# Shaping a minibinder against the RshA repeat element core protein

The target is the RshA repeat element core protein from Enterobacteriaceae.

Target sequence: MTWSRYGQLLTVTDCSGYVTRYDHDRFGQVTAVHREEGLSQYRAYDSRGQLIAVKDMQGHETRYEYNAAGDLTAVIAPDGSRNGTQYDAWGKAIRTTQGGLTRSMEYDAAGRVIRLTSENGSHTTFRYDVLDRLIQETGLTAAHSVITTT

Starting binder sequence: DAERVERQIEEVLRERGFRNVRAEFQPFARTPDTALFQLREGNRSAGYAEYIHDPDRRAPLVQVRYRGFFIQFFPEN

The predicted pose of the binder on its target:
């Protein structure tokens, strides 16, 4: 490994002898990763230091969008497809889209998920005990995602 | 393994005295080259972390931005 005089990682050599080289902006954030010819990747950040784009040398670009609170709200793939999340005023995710499928979430006053609604309108509800343990799961009609407590 | 990276981010922050921060993987934003983690204090966004994939998986890099700190580390796996 080699380092800049400011402690930024400049290079890493793997056990096969291939070198990965890093470019940084003035804030120390990685702006490029260079491996082999044609295997470079470029990263852009907004003024808040948030990652907004990753682009390879073939022109494939992924874009990232954030709300004013700094929550990640969208990822746009090179083909234009969009994954996203919407948040309530308390920062909890209330709607997600991933792989073209949308789910909605509702919460109790303690911030625990009490209802998941799938894109087709079917839903699952959850109840919890005083120790935050999931004690009831109700309403499945087909294969749907279920959030379980750890 | 997103949960392992979450705990490593939290541990790096805990070593600096920040115990009330959680790292939350954003699965909808995962790409082959990048995973993003939201850092939260309770329900409030407080920073983020970026997991940069090495294509040969030998030297992935994590960048953490939180409360004016910028930290780089190699995740263990």
């Amino acid at each position: 490994m080699t380092w800049s005089r400011y402690g930024q990682l400049l290079t890493v050599t793997d056990c096969s002898g291939y070198v990965t080289r890093y470019d940084h902006d003035r804030f120390g954030q990685v702006t490029a990763v260079h491996r082999e010819e044609g295997l470079s990747q470029y990263r852009a950040y907004d003024s808040r230091g948030q990652l907004i784009a990753v682009k390879d040398m073939q022109g494939h670009e992924t874009r990232y969008e954030y709300n004013a609170a700094g929550d990640l709200t969208a990822v746009i793939a090179p083909d234009g497809s969009r994954n996203g999340t919407q948040y309530d005023a308390w920062g909890k995710a209330i709607r997600t889209t991933q792989g073209g499928l949308t789910r909605s979430m509702e919460y109790d006053a303690a911030g625990r998920v009490i209802r998941l609604t799938s894109e087709n309108g079917s839903h699952t509800t959850f109840r919890y005990d005083v120790l935050d343990r999931l004690i009831q799961e109700t309403g499945l009609t087909a294969a749907h995602s279920v959030i379980t407590t750890t | 393994d997103a949960e392992r990276v979450e705990r490593q981010i939290e541990e790096v922050l805990r070593e600096r005295g920040f115990r009330n921060v959680r790292a939350e993987f954003q699965p909808f934003a995962r790409t082959p080259d990048t995973a993003l983690f939201q850092l939260r204090e309770g329900n409030r966004s407080a920073g983020y972390a970026e997991y940069i994939h090495d294509p040969d998986r030998r030297a992935p890099l994590v960048q953490v931005r939180y409360r004016g700190f910028f930290i780089q580390f190699f995740p263990e796996n």

Every structure and outcome here comes from computation, and none has been measured.

## Loops and the central strand

What happens if we make Phe28Pro in a binder loop? The variant is predicted to bind far worse, and we keep the start as our working design. Phe28 lies against a patch including the target's Leu72, Val75 and Thr85, and its backbone hydrogen-bonds to target Asn83. With proline, the binder cannot be placed reliably. Losing the broad ring and constraining the backbone may both matter.

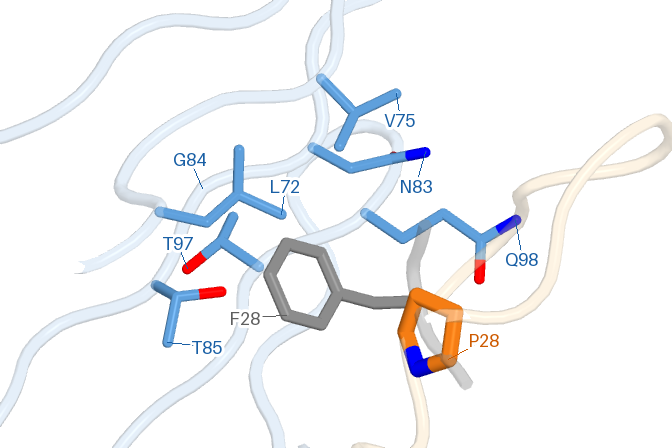
Phe28Pro, with the old side chain gray, the new one orange, and target residues including Leu72, Val75 and Asn83 blue. In every panel, a dashed line is a polar contact in that particular model; the text follows the consensus of the predictions, so the two can differ.

How about Tyr48Arg, in the third strand? This is a large predicted loss, so tyrosine stays. It hydrogen-bonds to the target's Gln29 and Gly49 backbone and rests against Gly49 and Gln50. A long, positively charged side chain may fit poorly here, though the modelled complex is too uncertain to show why.

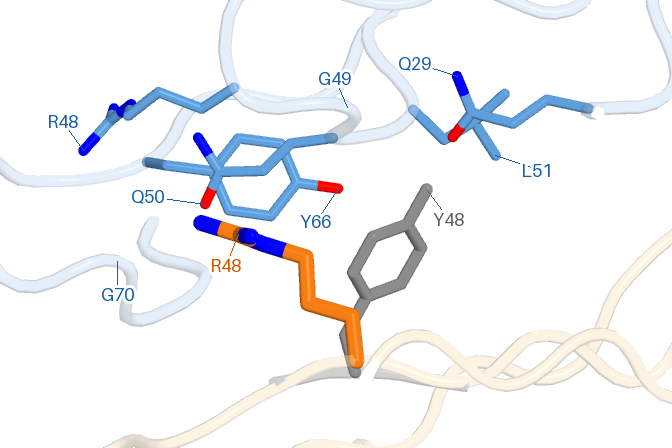
Tyr48Arg, overlaid on the earlier design's pose, near target Gln29, Gly49 and Gln50.

What does Phe74Leu do, in the loop near the binder's C-terminus? It gives a better predicted binder, which becomes the working design. Phenylalanine touches target Met1 and Leu9, while leucine keeps Met1. Nearby, binder Gln72 gains hydrogen bonds to the target's His24 and Leu9 backbone, and binder Leu61 meets target Tyr22. The smaller side chain may let its neighbours settle closer.

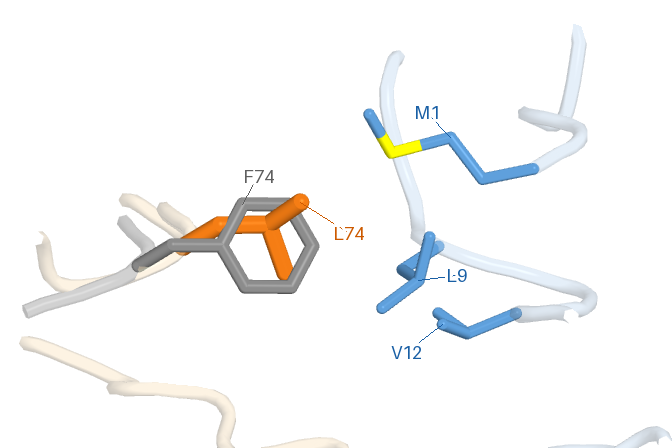
Phe74Leu beside target Met1, Leu9 and Val12.

Where does Thr31Trp + Asp54Arg + Arg65Trp, in two loops and the fourth strand, take us? Predicted binding is far worse, and we discard all three. Thr31 only grazes the target, Asp54 forms a salt bridge with target Arg35, and Arg65 hydrogen-bonds to target Gln29. No dependable arrangement emerges for the variant. Charge repulsion at position 54 and tryptophan's bulk are both plausible causes.

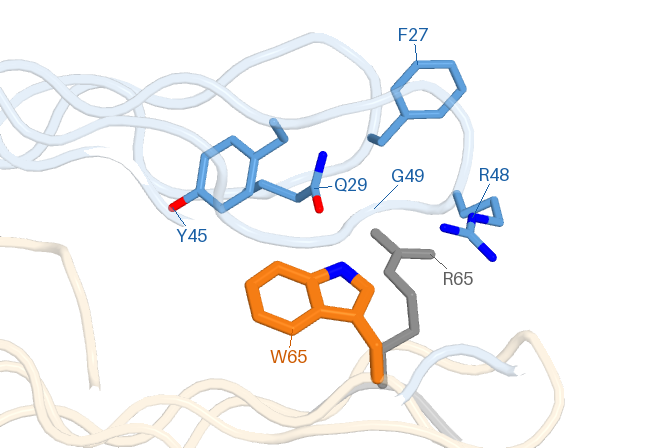
Arg65Trp, superimposed on the earlier design's pose, near target Gln29, Arg48 and Gly49.

What would you expect from Ser45Met + Asp56Trp, in the third strand and the following loop? The pair is predicted to bind worse and is dropped. Methionine touches target Ala69 and Gly70 but lacks serine's hydrogen bond to the Gly70 backbone. Tryptophan reaches target Arg35, where aspartate had no lasting partner. Meanwhile, binder Phe28 loses target Ala74 and Asn83, so the new packing may not repay what is given up.

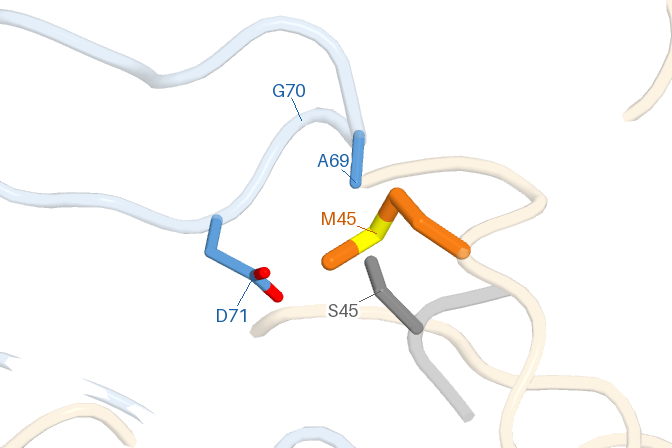
Ser45Met beside target Ala69, Gly70 and Asp71.

## The third and fifth strands

How does Pro32Glu + Tyr48Gln + Phe69Glu fare, spanning a loop and these two strands? It brings a predicted gain, and all three changes join the working design. Tyr48 was resting on target Gln50, whereas glutamine hydrogen-bonds to the target's Tyr66 and Leu51 backbone. An amide, able to donate and accept hydrogen bonds, seems suited to these partners. Positions 32 and 69 make no lasting contact before or after, but could contribute through folding or charge.

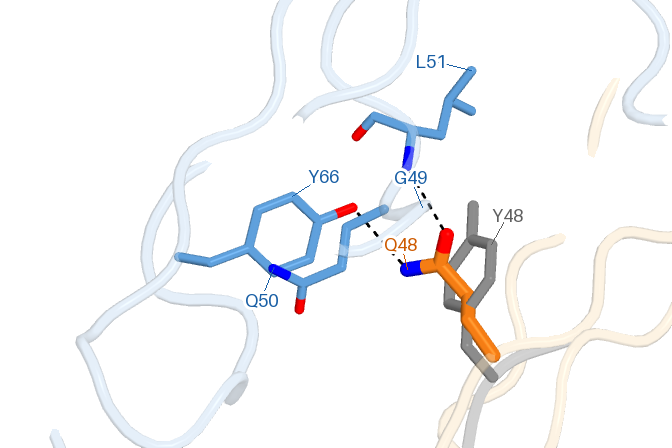
Tyr48Gln among target Gly49, Gln50, Leu51 and Tyr66.

And Gln72Ile, in the fifth strand? Predicted binding is about the same, so we keep glutamine. Isoleucine gives up the hydrogen bonds to the target's His24 and Leu9 backbone, and only brushes His24 and Gly28. Those bonds appear dispensable here, however convincing they look.

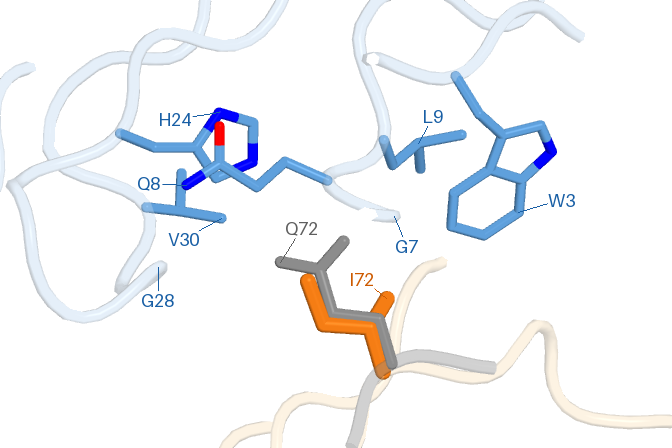
Gln72Ile near target Leu9, His24 and Gly28.

What follows from Gln48Phe + Glu69Phe + Gln72Glu on these same strands? We get a much poorer predicted binder and set it aside. Phe48 leans on target Tyr66 in place of glutamine's hydrogen bonds, position 69 still has no regular partner, and Glu72 retains the bonds to target Leu9 and His24. Partly burying a charge at 72 might be costly, but the contacts do not explain so large a loss.

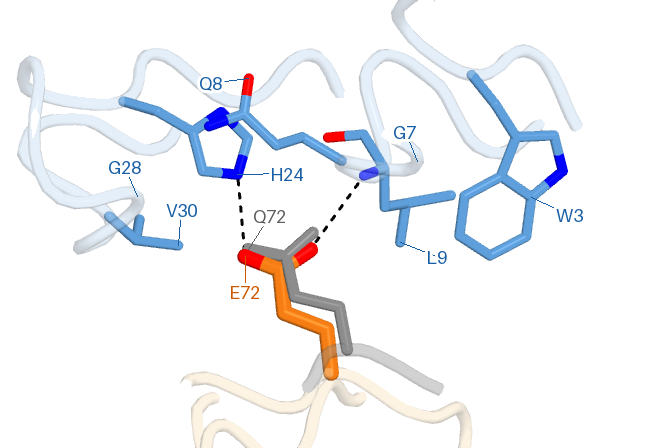
Gln72Glu near target Gln8, Leu9 and His24.

## The loop around Phe28 and nearby strands

What does the loop change Ala29Ile bring? A large predicted loss, so alanine remains. Alanine touches target Tyr64, and isoleucine adds target Leu72 and Val75, but binder Leu36 loses its own contact with Leu72. The larger side chain may disrupt packing that already fits closely.

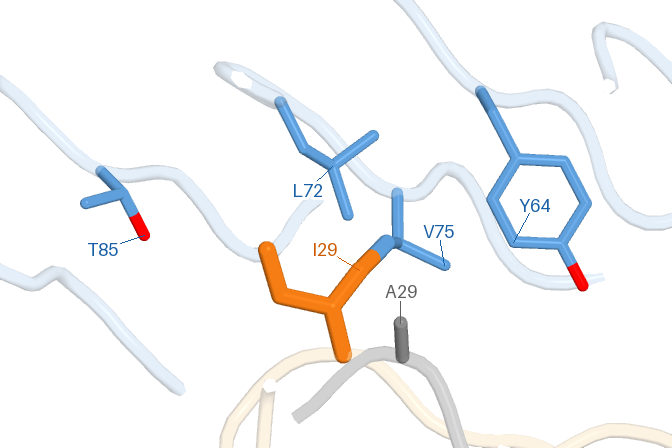
Ala29Ile among target Tyr64, Leu72 and Val75.

How does Ala29Leu + Ser45Thr compare with the working design? It too is predicted to bind far worse and is not kept. Leu29 leaves target Tyr64 for the patch around Leu72, Val75 and Asn83, while binder Phe28 loses Asn83 and reaches target Thr96 and Gln98. Thr45 hydrogen-bonds to target Asp71 instead of the Gly70 backbone. With the previous round, this suggests crowding at position 29, though threonine may share the blame.

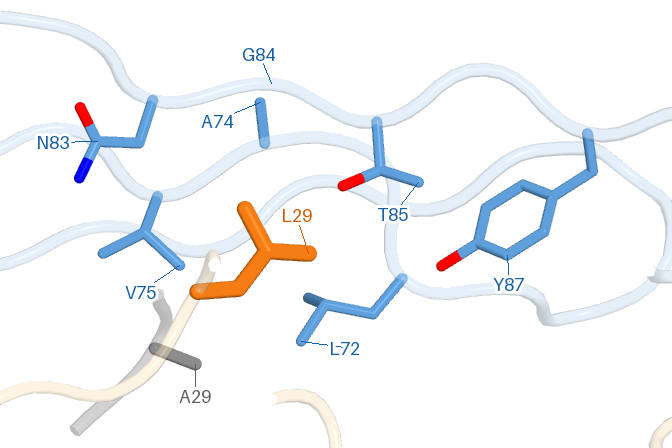
Ala29Leu beside target Leu72, Val75 and Asn83.

What comes of Thr31Tyr + Arg65Tyr, in this loop and the fourth strand? Predicted binding hardly moves, and neither change is adopted. Tyr31 keeps threonine's contact with target Thr62 and adds Ala77 and Pro78. Tyr65 keeps arginine's contact with target Gly49 and adds the neighbouring Arg48. There seems to be room for both rings, but covering more surface brings no clear benefit.

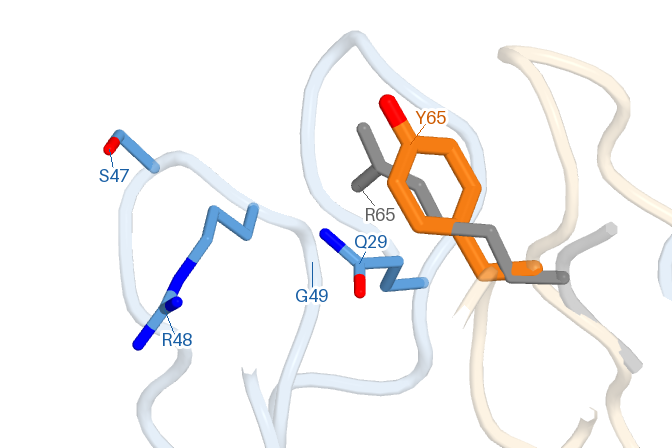
Arg65Tyr near target Gln29, Arg48 and Gly49.

## The sheet and the loop after the third strand

Where would you place Arg40Lys + Ser45Asn + Ile52Gln, in the second and third strands? It is predicted to bind about as well as the working design, which stands. Lys40 loses arginine's salt bridge to target Asp71. Asn45 preserves serine's bond to the target's Gly70 backbone, and Gln52 lies against target Val30 and Arg43 as isoleucine did. Those like-for-like contacts may explain the tolerance.

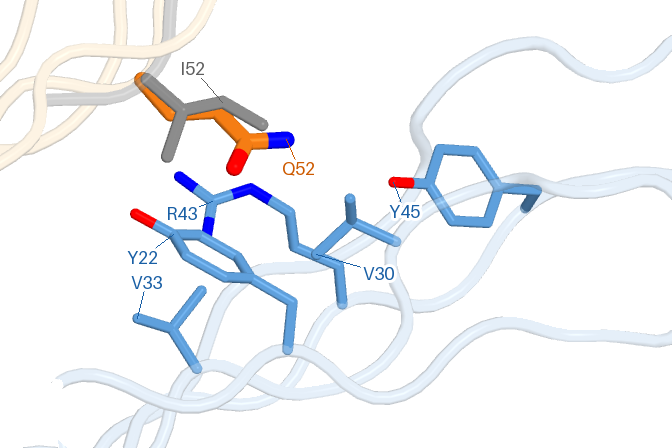
Ile52Gln beside target Val30, Val33 and Arg43.

What about Thr31Trp + Glu50Phe + Asp54Ile, in two loops and the third strand? The predicted loss is large, and we leave these behind. Trp31 scarcely reaches target Thr62, which threonine touched. Glu50 and Asp54 give up salt bridges to target Arg43 and Arg35, their replacements meet target Tyr66 and Gln41 respectively, and the binder shifts position. Purely hydrophobic replacements may suit this polar region poorly, but no single change is isolated.

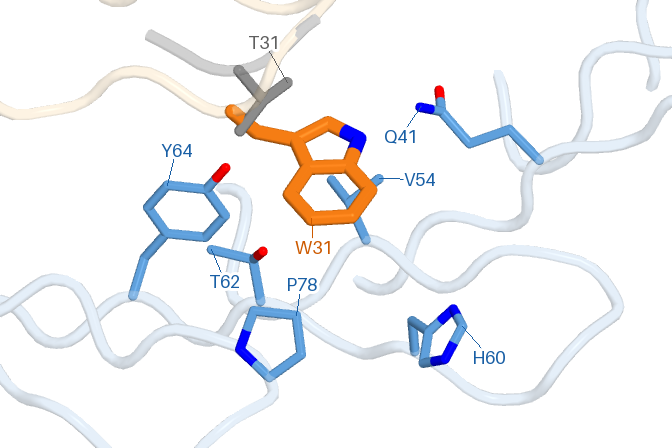
Thr31Trp near target Thr62, Tyr64 and Pro78.

What do we get from Glu32Pro + Gln48Phe + Arg57Gly, again in two loops and the third strand? An essentially equal predicted binder, which we do not carry forward. Position 32 still has no consistent contact, and Phe48 trades hydrogen bonds for packing against target Tyr66 and Leu72. Gly57 loses arginine's contact with target Tyr18 but removes a positive charge near target Arg35. These effects may cancel, and Phe48 is evidently tolerable in some combinations.

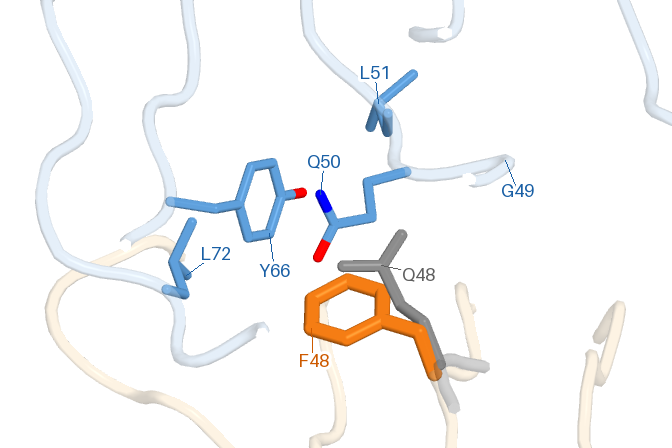
Gln48Phe beside target Leu51, Tyr66 and Leu72.

How does the design respond to the loop change Ala59Leu? Predicted binding stays roughly level, and alanine is retained. Both residues touch target Val12. The backbone hydrogen bond to target Tyr22 disappears while binder Asp54 gains one to target Thr20, perhaps an even exchange.

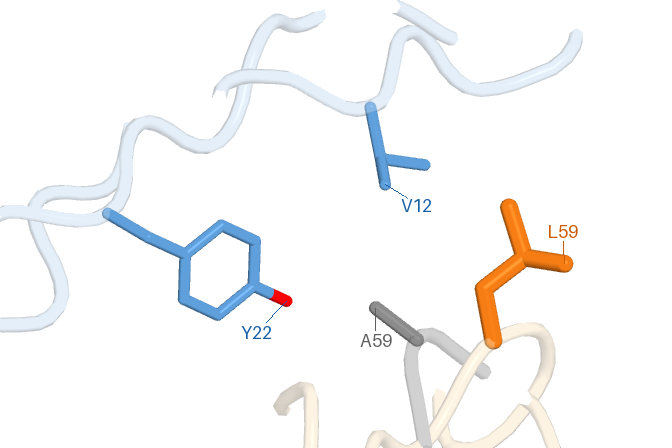
Ala59Leu beside target Val12 and Tyr22.

What is the effect of Tyr51Leu + His53Phe, in the third strand and just beyond it? The pair is predicted to bind better and enters the working design. Neither original residue holds a target contact, nor does the new leucine, and Phe53 only skims target Gln41. Elsewhere, binder Phe28 regains target Gly84 and its backbone bond to Asn83, and binder Pro55 meets target Arg35. Direct contacts do not explain the gain, which may arise through the binder's own shape.

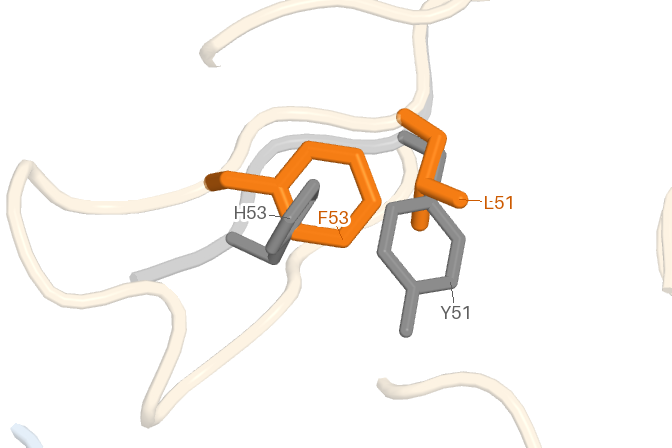
Tyr51Leu + His53Phe, with no target residue near enough to be drawn.

And Gln38Lys + Glu50Tyr + Asp54Thr, across the second strand, third strand and loop? There is little predicted difference, so the working design stays. Lys38 swaps a bond to the target's Gly70 backbone for a salt bridge with target Asp71, which binder Arg40 loses. Tyr50 gives up the bridge to target Arg43 but hydrogen-bonds to the target's Leu51 backbone, while Thr54 loses the bond to target Thr20. The new polar contacts may offset the lost ones.

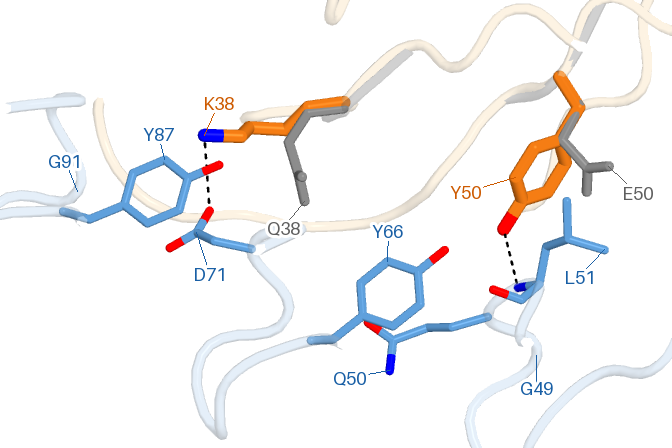
Gln38Lys + Glu50Tyr near target Leu51, Tyr66 and Asp71.

## The whole interface

The best design carries Pro32Glu + Tyr48Gln + Tyr51Leu + His53Phe + Phe69Glu + Phe74Leu. It is predicted to bind far better than the start, with a confidently modelled interface.

Its sequence is: DAERVERQIEEVLRERGFRNVRAEFQPFARTEDTALFQLREGNRSAGQAELIFDPDRRAPLVQVRYRGEFIQFLPEN

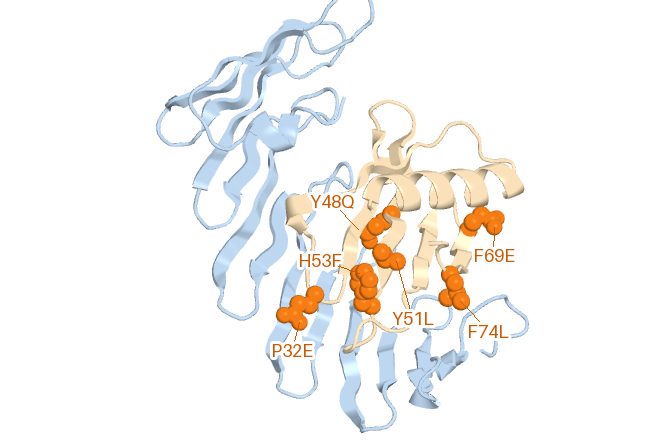
The final complex, with the target pale blue, the binder pale orange, and side chains that differ from the start as orange spheres.

So what does this target want? The predictions favor a broad hydrophobic ring at binder position 28, over target Leu72, Val75 and Thr85, with a small alanine at 29 and Leu36 packing nearby. At position 74, beside target Met1 and Trp3, they prefer leucine to phenylalanine.

Between these patches, the favored design is largely polar. Binder Ser45, Gln48 and Gln63 hydrogen-bond to the target's backbone, while binder Arg40, Glu50 and Asp56 pair with target Asp71, Arg43 and Arg35 respectively. Several polar contacts can be traded without predicted cost. Binder Glu32, Gln48 and Glu69 are supported only as a group, as are binder Leu51 and Phe53.

The predictions argue against proline at 28, bulk at 29 and arginine at 48. More tentatively, they discourage combinations that put tryptophan at 31 while replacing the acidic partners of the target's arginines with positive or purely hydrophobic side chains.